Engineer: The target is U6 snRNA-associated Sm-like protein LSm3 from Hanseniaspora.

Target sequence: MSNNHTLDKKKNDLVPLDTLRLNLDMPVTVKLRDCRELRGTLQAFDNHCNLVLSDCVETVFKINDETDKIEILESNESEMLVVRGDNVLLLTT

Starting nanobody (VHH): QVQLVETGGGLVQPGGSLRLSCTASGFNPDLNVITWYRQAPGKQRELVAVIDKKRTEANYTDSVRGRFTISRDNTKNMVYLQMNSLKPEDTAVYYCNVNPYRSWGQGTQVTVSS

Modelled complex:
């Protein structure tokens, strides 16, 4: 999502691809549509926001139907993941 | 300065195979993540395959998984993309690149057509 909150700096607007370029080789957190979150190092991406992450920790969540609290179901490690761009909800650094 | 040269493209029939090569100067490919991309006419460049710094882990986009294999040859400082069971949808210019920075090379054309 664009963080375009000031008008006098409009020519510095961040587009999704520019945000990815700025974070190459840096740790990122990626929230996915299927109740998963990835934390890893951003190694590559394309114009469809498909991502390559290295040294990843994947966390699988569940929302408890009775309390609406987020519960962690499992945590997995992977050395290298390719993430489909259409599954990405949000990327934060 | 890193320079990338892609070779091995050509014209093949559907179901055929090609092996692409990526030669890079100015870096040791064993120390960098190497990624293959492709760009079809009128489309944006997309990821295809990646191999990690230690050459022990490779991964692929879903459209090529099971058909393409990325590998390295330590003795020649070469990275390869073996492409099997080629489809017309694989027609594109193929590029390799190195994290974190790259100028794009010229690429190598792969055309799958009967």

Analyst: The structures and all changes in binding come from computation rather than measurement.

Engineer: Numbering sequentially along each chain, how would the binder edits V33F, E57L and Y101N together change the interaction?

Analyst: They are predicted to strengthen it, so this variant becomes the reference. In CDR1, V33 rests against the target's Q43 and M80, and the larger F33 also reaches S54. In CDR2, L57 keeps contact with the target's E79 without the like charge of E57, though it gives up M80. Position 101 in CDR3 has no lasting contact either way. Wider coverage and less repulsion are both plausible, but no single edit can take the credit.

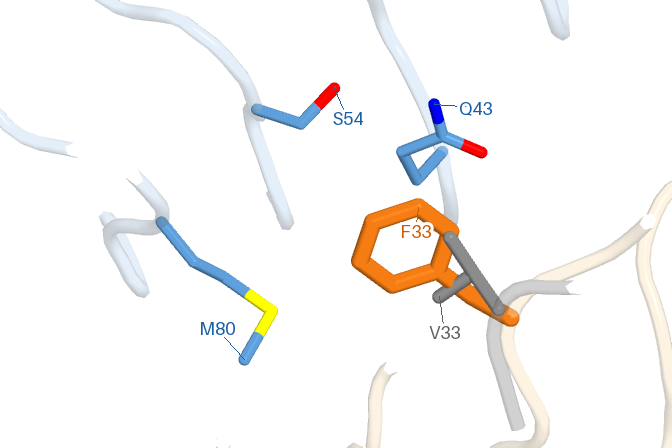
V33F beside the target's Q43, S54 and M80, with the old side chain gray, the new one orange and target residues blue. Throughout, dashed lines are the polar contacts of just the one model drawn; only those that persist from model to model count as bonds in the text.

Engineer: How does N59A alter the way the binder recognises the target?

Analyst: Predicted recognition worsens. N59 in CDR2 hydrogen-bonds to the backbone of the target's M80 and lies against V82, both in a strand. Alanine keeps only the V82 contact. CDR3 picks up contacts with the target's R21, L24 and F45, but these apparently cannot replace the hydrogen bond.

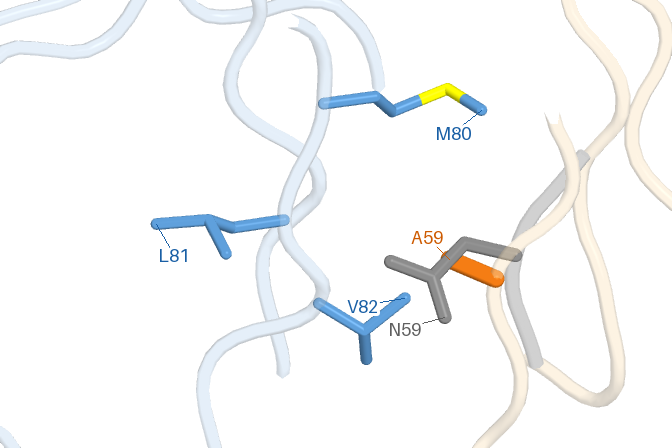
N59A with the target's M80, L81 and V82.

Engineer: Is binding enhanced by the N99M variant?

Analyst: No, it is predicted to be greatly diminished, and the complex has no reliable pose. In the reference, N99 in CDR3 hydrogen-bonds to the target's D25 and touches Q43. Methionine is longer and has no side-chain hydrogen-bond donor, which probably suits these polar neighbours poorly.

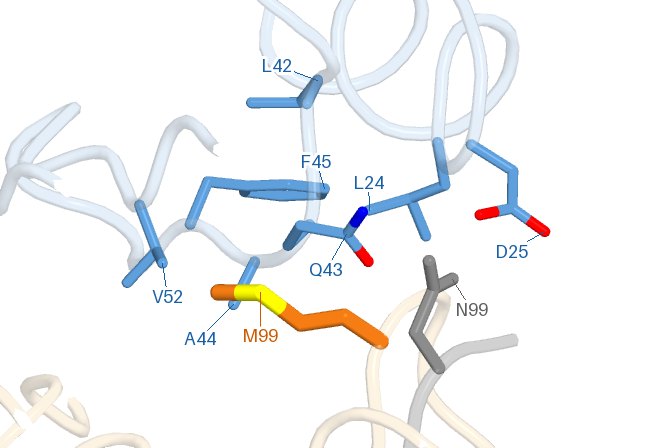
N99M laid onto the reference pose, near the target's L24, D25 and Q43.

Engineer: Is V50M harmful or helpful to the complex?

Analyst: Very harmful, according to the prediction. V50 in CDR2 sits against the target's hydrophobic V52 and M80, whereas the methionine variant cannot be placed with confidence. Both side chains are nonpolar, so I suspect shape: a compact valine fits where a longer chain may crowd the surfaces apart.

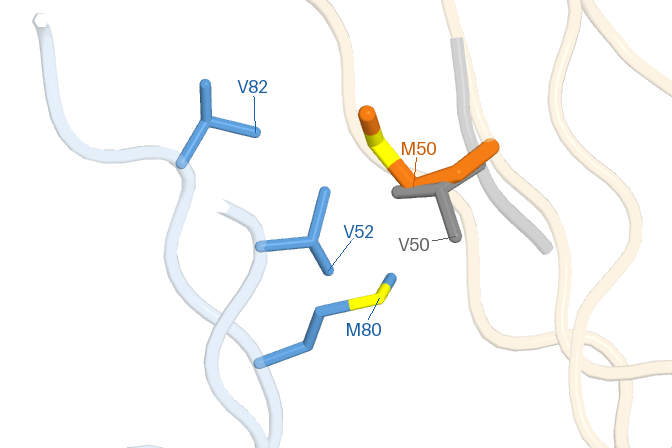
V50M with the target's V52, M80 and V82.

Engineer: Should I expect N99Y to boost binding?

Analyst: No, expect a steep decline, with no dependable binding arrangement. Tyrosine can donate a hydrogen bond, but its hydroxyl sits at the far end of a rigid ring. It probably cannot reproduce asparagine's short reach to the target's D25.

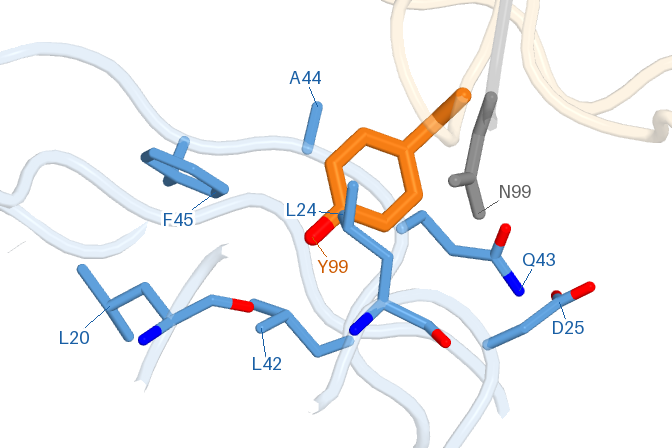
N99Y laid onto the reference pose, near the target's L24, D25, Q43 and F45.

Engineer: Could N99F boost the binder's affinity?

Analyst: No, predicted affinity falls sharply, and the pose is again uncertain. Phenylalanine brings bulk and nothing that can donate a hydrogen bond to the target's D25. The ring fares badly with or without a hydroxyl, suggesting that this spot beside Q43 prefers something smaller.

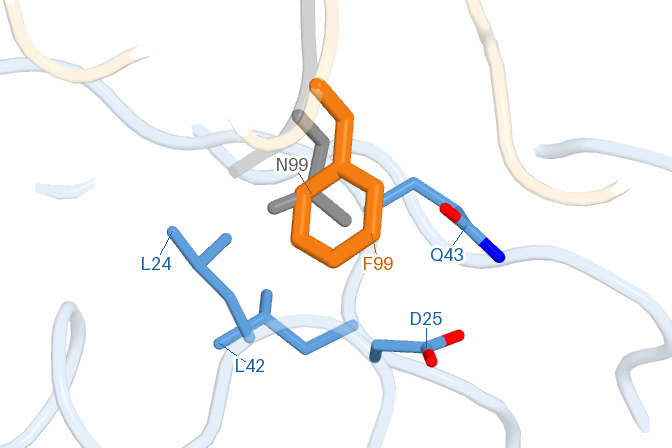
N99F with the target's L24, D25, L42 and Q43.

Engineer: How would N59S change the interaction?

Analyst: It would weaken it greatly, in the model. Serine still touches the target's V82 but misses the M80 backbone, perhaps because it is too short. The binder's framework Q44 also loses its hydrogen bond to the target's N47, while CDR3 gains contacts with R21, L24 and F45. Polarity alone does not seem to substitute for asparagine's geometry.

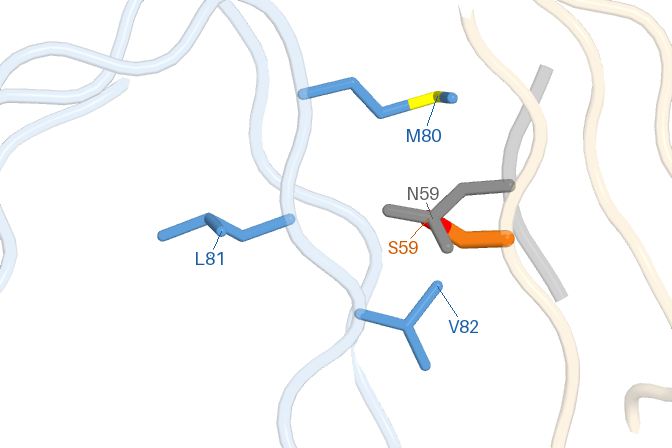
N59S with the target's M80, L81 and V82.

Engineer: How does F33Q alter recognition?

Analyst: Computed recognition worsens considerably. F33 spans the target's Q43, S54 and M80, while glutamine holds only Q43. The binder's D52 comes into contact with M80, but a flexible, polar side chain at 33 is probably a poor replacement for a flat ring covering that methionine.

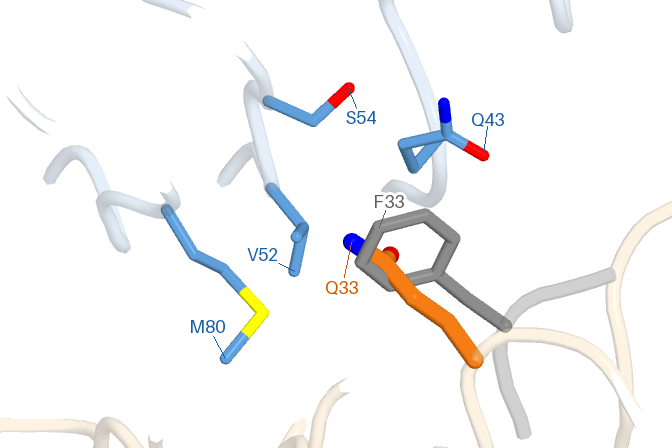
F33Q with the target's Q43, V52, S54 and M80.

Engineer: Is binding enhanced by F33P?

Analyst: No, the prediction is that it is diminished. Proline likewise keeps the target's Q43 and loses S54 and M80, although CDR3 gains contacts with R21, L24 and F45. Two quite different replacements give up the same partners, which supports the idea that the ring's reach matters.

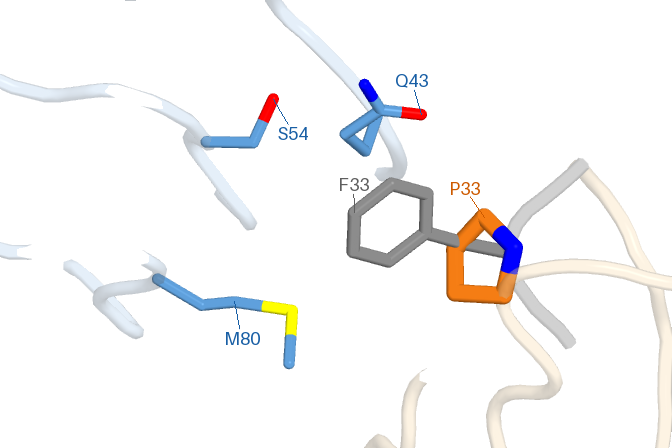
F33P with the target's Q43, S54 and M80.

Engineer: Is L57D harmful or helpful?

Analyst: Neither; it is predicted to be roughly neutral, and the reference keeps L57. Leucine simply touches the target's E79, in a loop. Aspartate puts a like charge near E79, but also contacts M80 and hydrogen-bonds to its backbone, while the binder's P100 settles against L24, A44 and F45. The gains may offset the repulsion, so an acid is tolerable here.

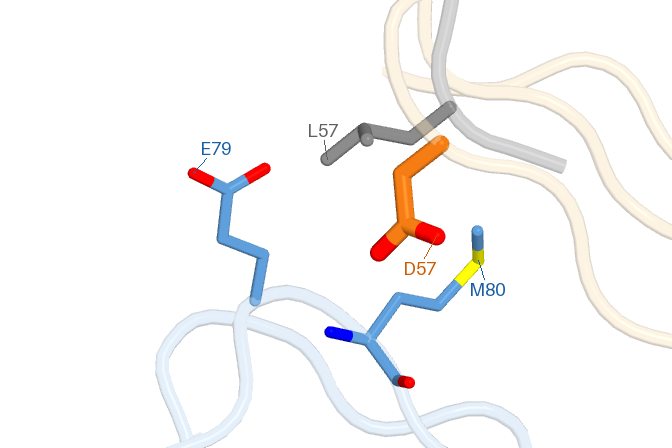
L57D with the target's E79 and M80.

Engineer: Should I expect N99I to boost binding?

Analyst: No, expect a large decline and no trustworthy pose. Isoleucine is closer to asparagine in size than the aromatic residues are, but it is branched and cannot hydrogen-bond to the target's D25. That suggests polarity and shape matter at 99 as well as bulk.

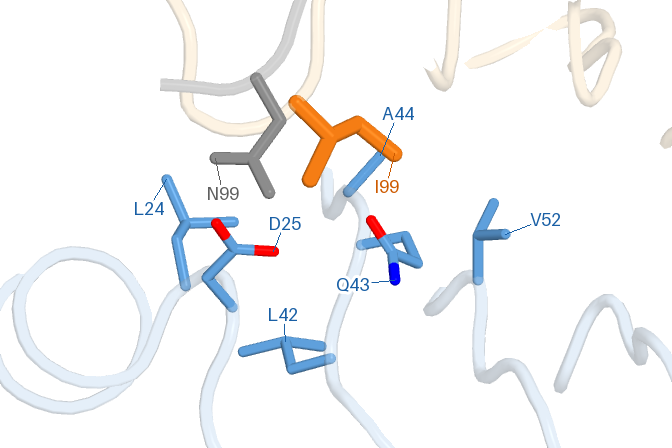
N99I laid onto the reference pose, near the target's L24, D25 and Q43.

Engineer: Could F33Y, L57K and N99F together boost affinity?

Analyst: No, they are predicted to reduce it severely. In principle tyrosine preserves the ring at 33 and lysine complements the target's E79, but without a credible pose neither idea can be checked. N99F was very damaging alone and could account for the result, so this says little about the other edits.

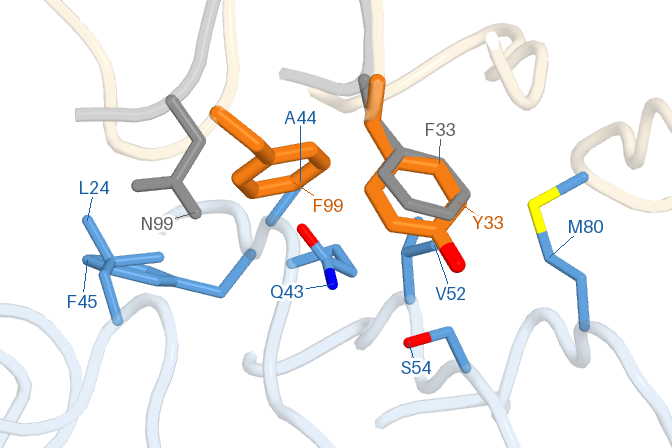
F33Y and N99F laid onto the reference pose, near the target's L24, Q43, S54 and M80.

Engineer: How would N59Y change the interaction?

Analyst: It is expected to weaken it drastically, leaving the binder's placement unresolved. Tyrosine replaces the amide that bonds to the target's M80 backbone with a ring that may be too large beside V82. Smaller and larger residues have both lost ground, which points to a specific fit for asparagine.

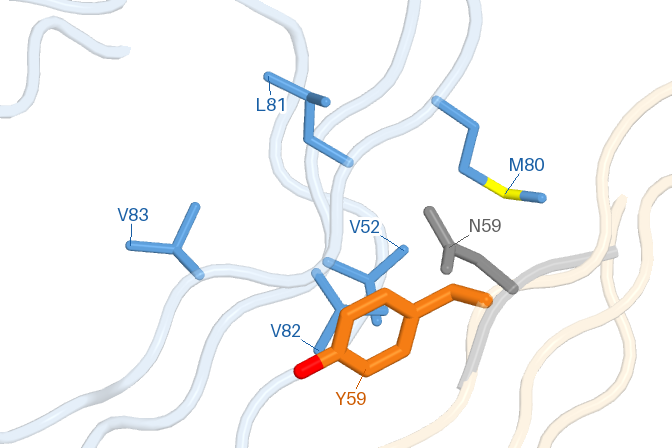
N59Y laid onto the reference pose, near the target's M80, L81 and V82.

Engineer: How do A58T, N99I and R102D together alter recognition?

Analyst: Predicted recognition becomes far worse, and no convincing pose emerges. In the reference, A58 in CDR2 only grazes the target's M80, and R102 in CDR3 has no stable partner. N99I, which removes the donor for the target's D25, did similar damage alone, so the other edits cannot be judged.

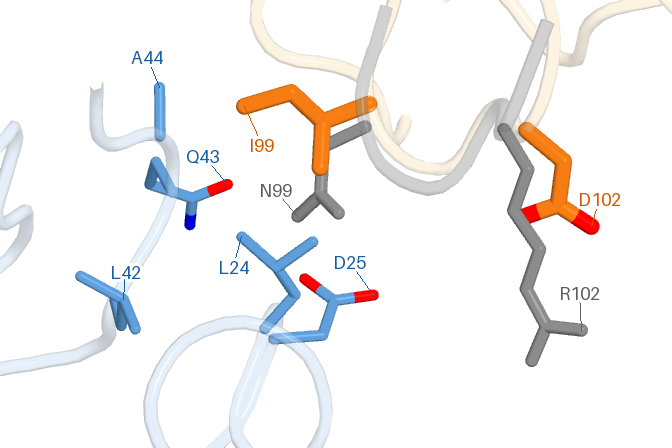
N99I and R102D laid onto the reference pose, near the target's L24, D25 and Q43.

Engineer: Is binding enhanced by N32R?

Analyst: Yes, predicted binding is enhanced, and this variant becomes the reference. Neither asparagine nor arginine at this CDR1 position holds a lasting contact with the target, though the binder's D52 now touches the target's M80. Added positive charge might suit acidic target residues such as D25, but no salt bridge appears, and the contacts do not really explain the gain.

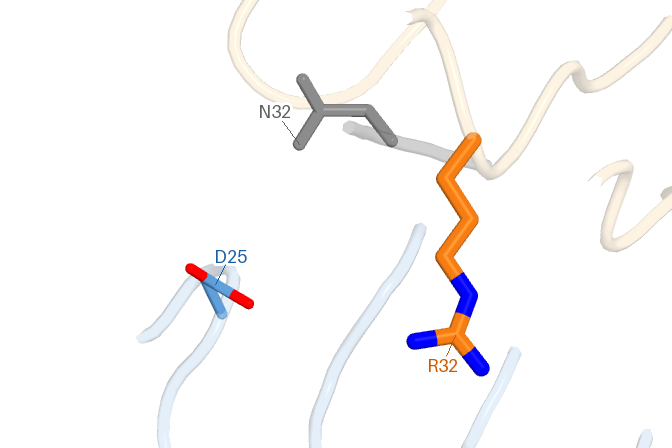
N32R with the target's D25.

Engineer: Are N59A, N99M and P100G together harmful or helpful?

Analyst: They are predicted to be very harmful. A59 touches the target's M80 but loses the backbone hydrogen bond and the V82 contact. N99 rests on the target's L24 in this reference, and M99 extends to D25 and Q43 as well. P100 has no settled contact, and G100 just brushes L24. The binder's R102 also meets the target's R21, a like charge. N59A and N99M each hurt alone, and methionine's extra contacts do not rescue this combination.

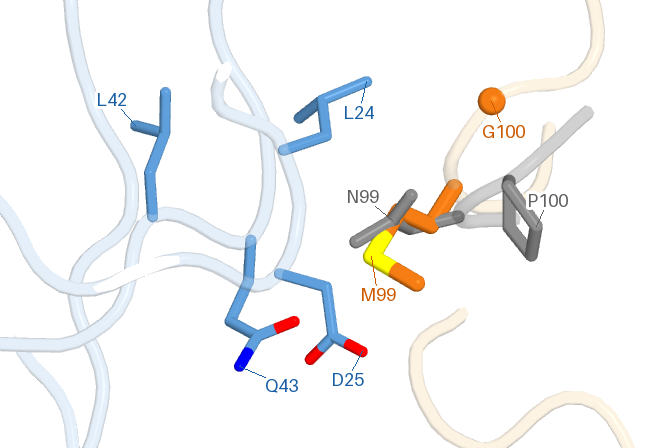
N99M and P100G with the target's L24, D25, L42 and Q43.

Engineer: Should I expect L57K, A58T and N101G together to boost binding?

Analyst: No, expect a large decline. L57 touches the target's E79 and M80 in this reference, while lysine keeps only E79 and forms no salt bridge with it. Position 58 skims M80 before and after, and 101 stays without a regular partner. Such modest contact changes do not explain the size of the drop. Altered loop shape or flexibility may contribute, but the edits cannot be separated.

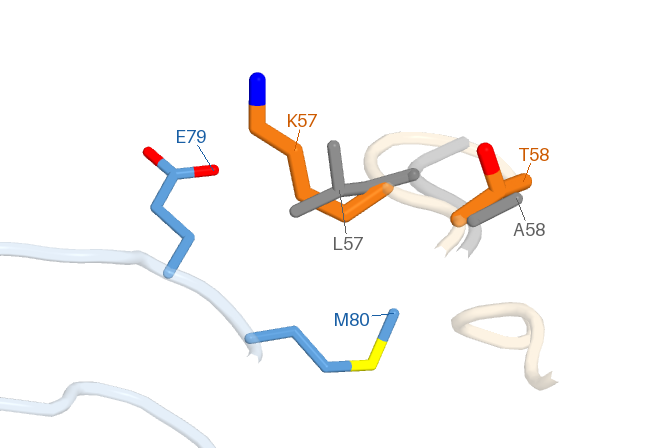
L57K and A58T with the target's E79 and M80.

Engineer: Could T56N boost affinity?

Analyst: Yes, it is predicted to boost binding, and the variant becomes the reference. Neither threonine nor asparagine makes a persistent target contact from this CDR2 position. Asparagine readily adopts turn conformations and might help shape the loop, but the contacts offer no explanation.

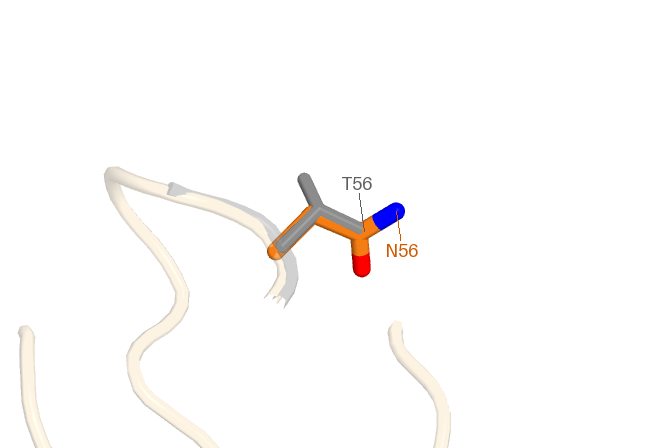
T56N, with no target residue close enough to be drawn.

Engineer: Which design comes out best overall?

Analyst: The one carrying N32R, V33F, T56N, E57L and Y101N. Its predicted binding is far better than that of the starting design, and its interface is modelled with confidence.

Final sequence: QVQLVETGGGLVQPGGSLRLSCTASGFNPDLRFITWYRQAPGKQRELVAVIDKKRNLANYTDSVRGRFTISRDNTKNMVYLQMNSLKPEDTAVYYCNVNPNRSWGQGTQVTVSS

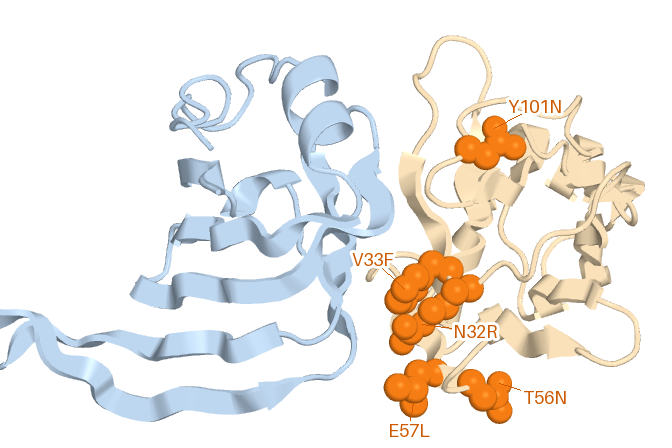
The whole final complex, with the target pale blue, the binder pale orange and side chains that differ from the start as orange spheres.

Engineer: What does this target want from a binder?

Analyst: The predictions favor close coverage of the target's strands around Q43, V52 and M80. That means a broad ring at binder position 33, spanning Q43, S54 and M80, and a compact hydrophobic valine at 50, against V52 and M80. They also favor asparagine at 59, bonding to the M80 backbone, and at 99, which in the final design touches L24 and hydrogen-bonds to Q43.

Unedited residues complete the modelled interface. The binder's L47 lies on the target's F45, D46, N50 and V52, with a backbone hydrogen bond to D46, and its Q44 hydrogen-bonds to N47. The binder's R55 and D62 form salt bridges with the target's D55 and R84, respectively. Position 57 accepts leucine or aspartate, and R32 and N56 are favored without a clear contact to explain why.

The predictions argue against hydrophobic or aromatic replacements at 99, alanine, serine or tyrosine at 59, methionine at 50, and trading the ring at 33 for glutamine or proline.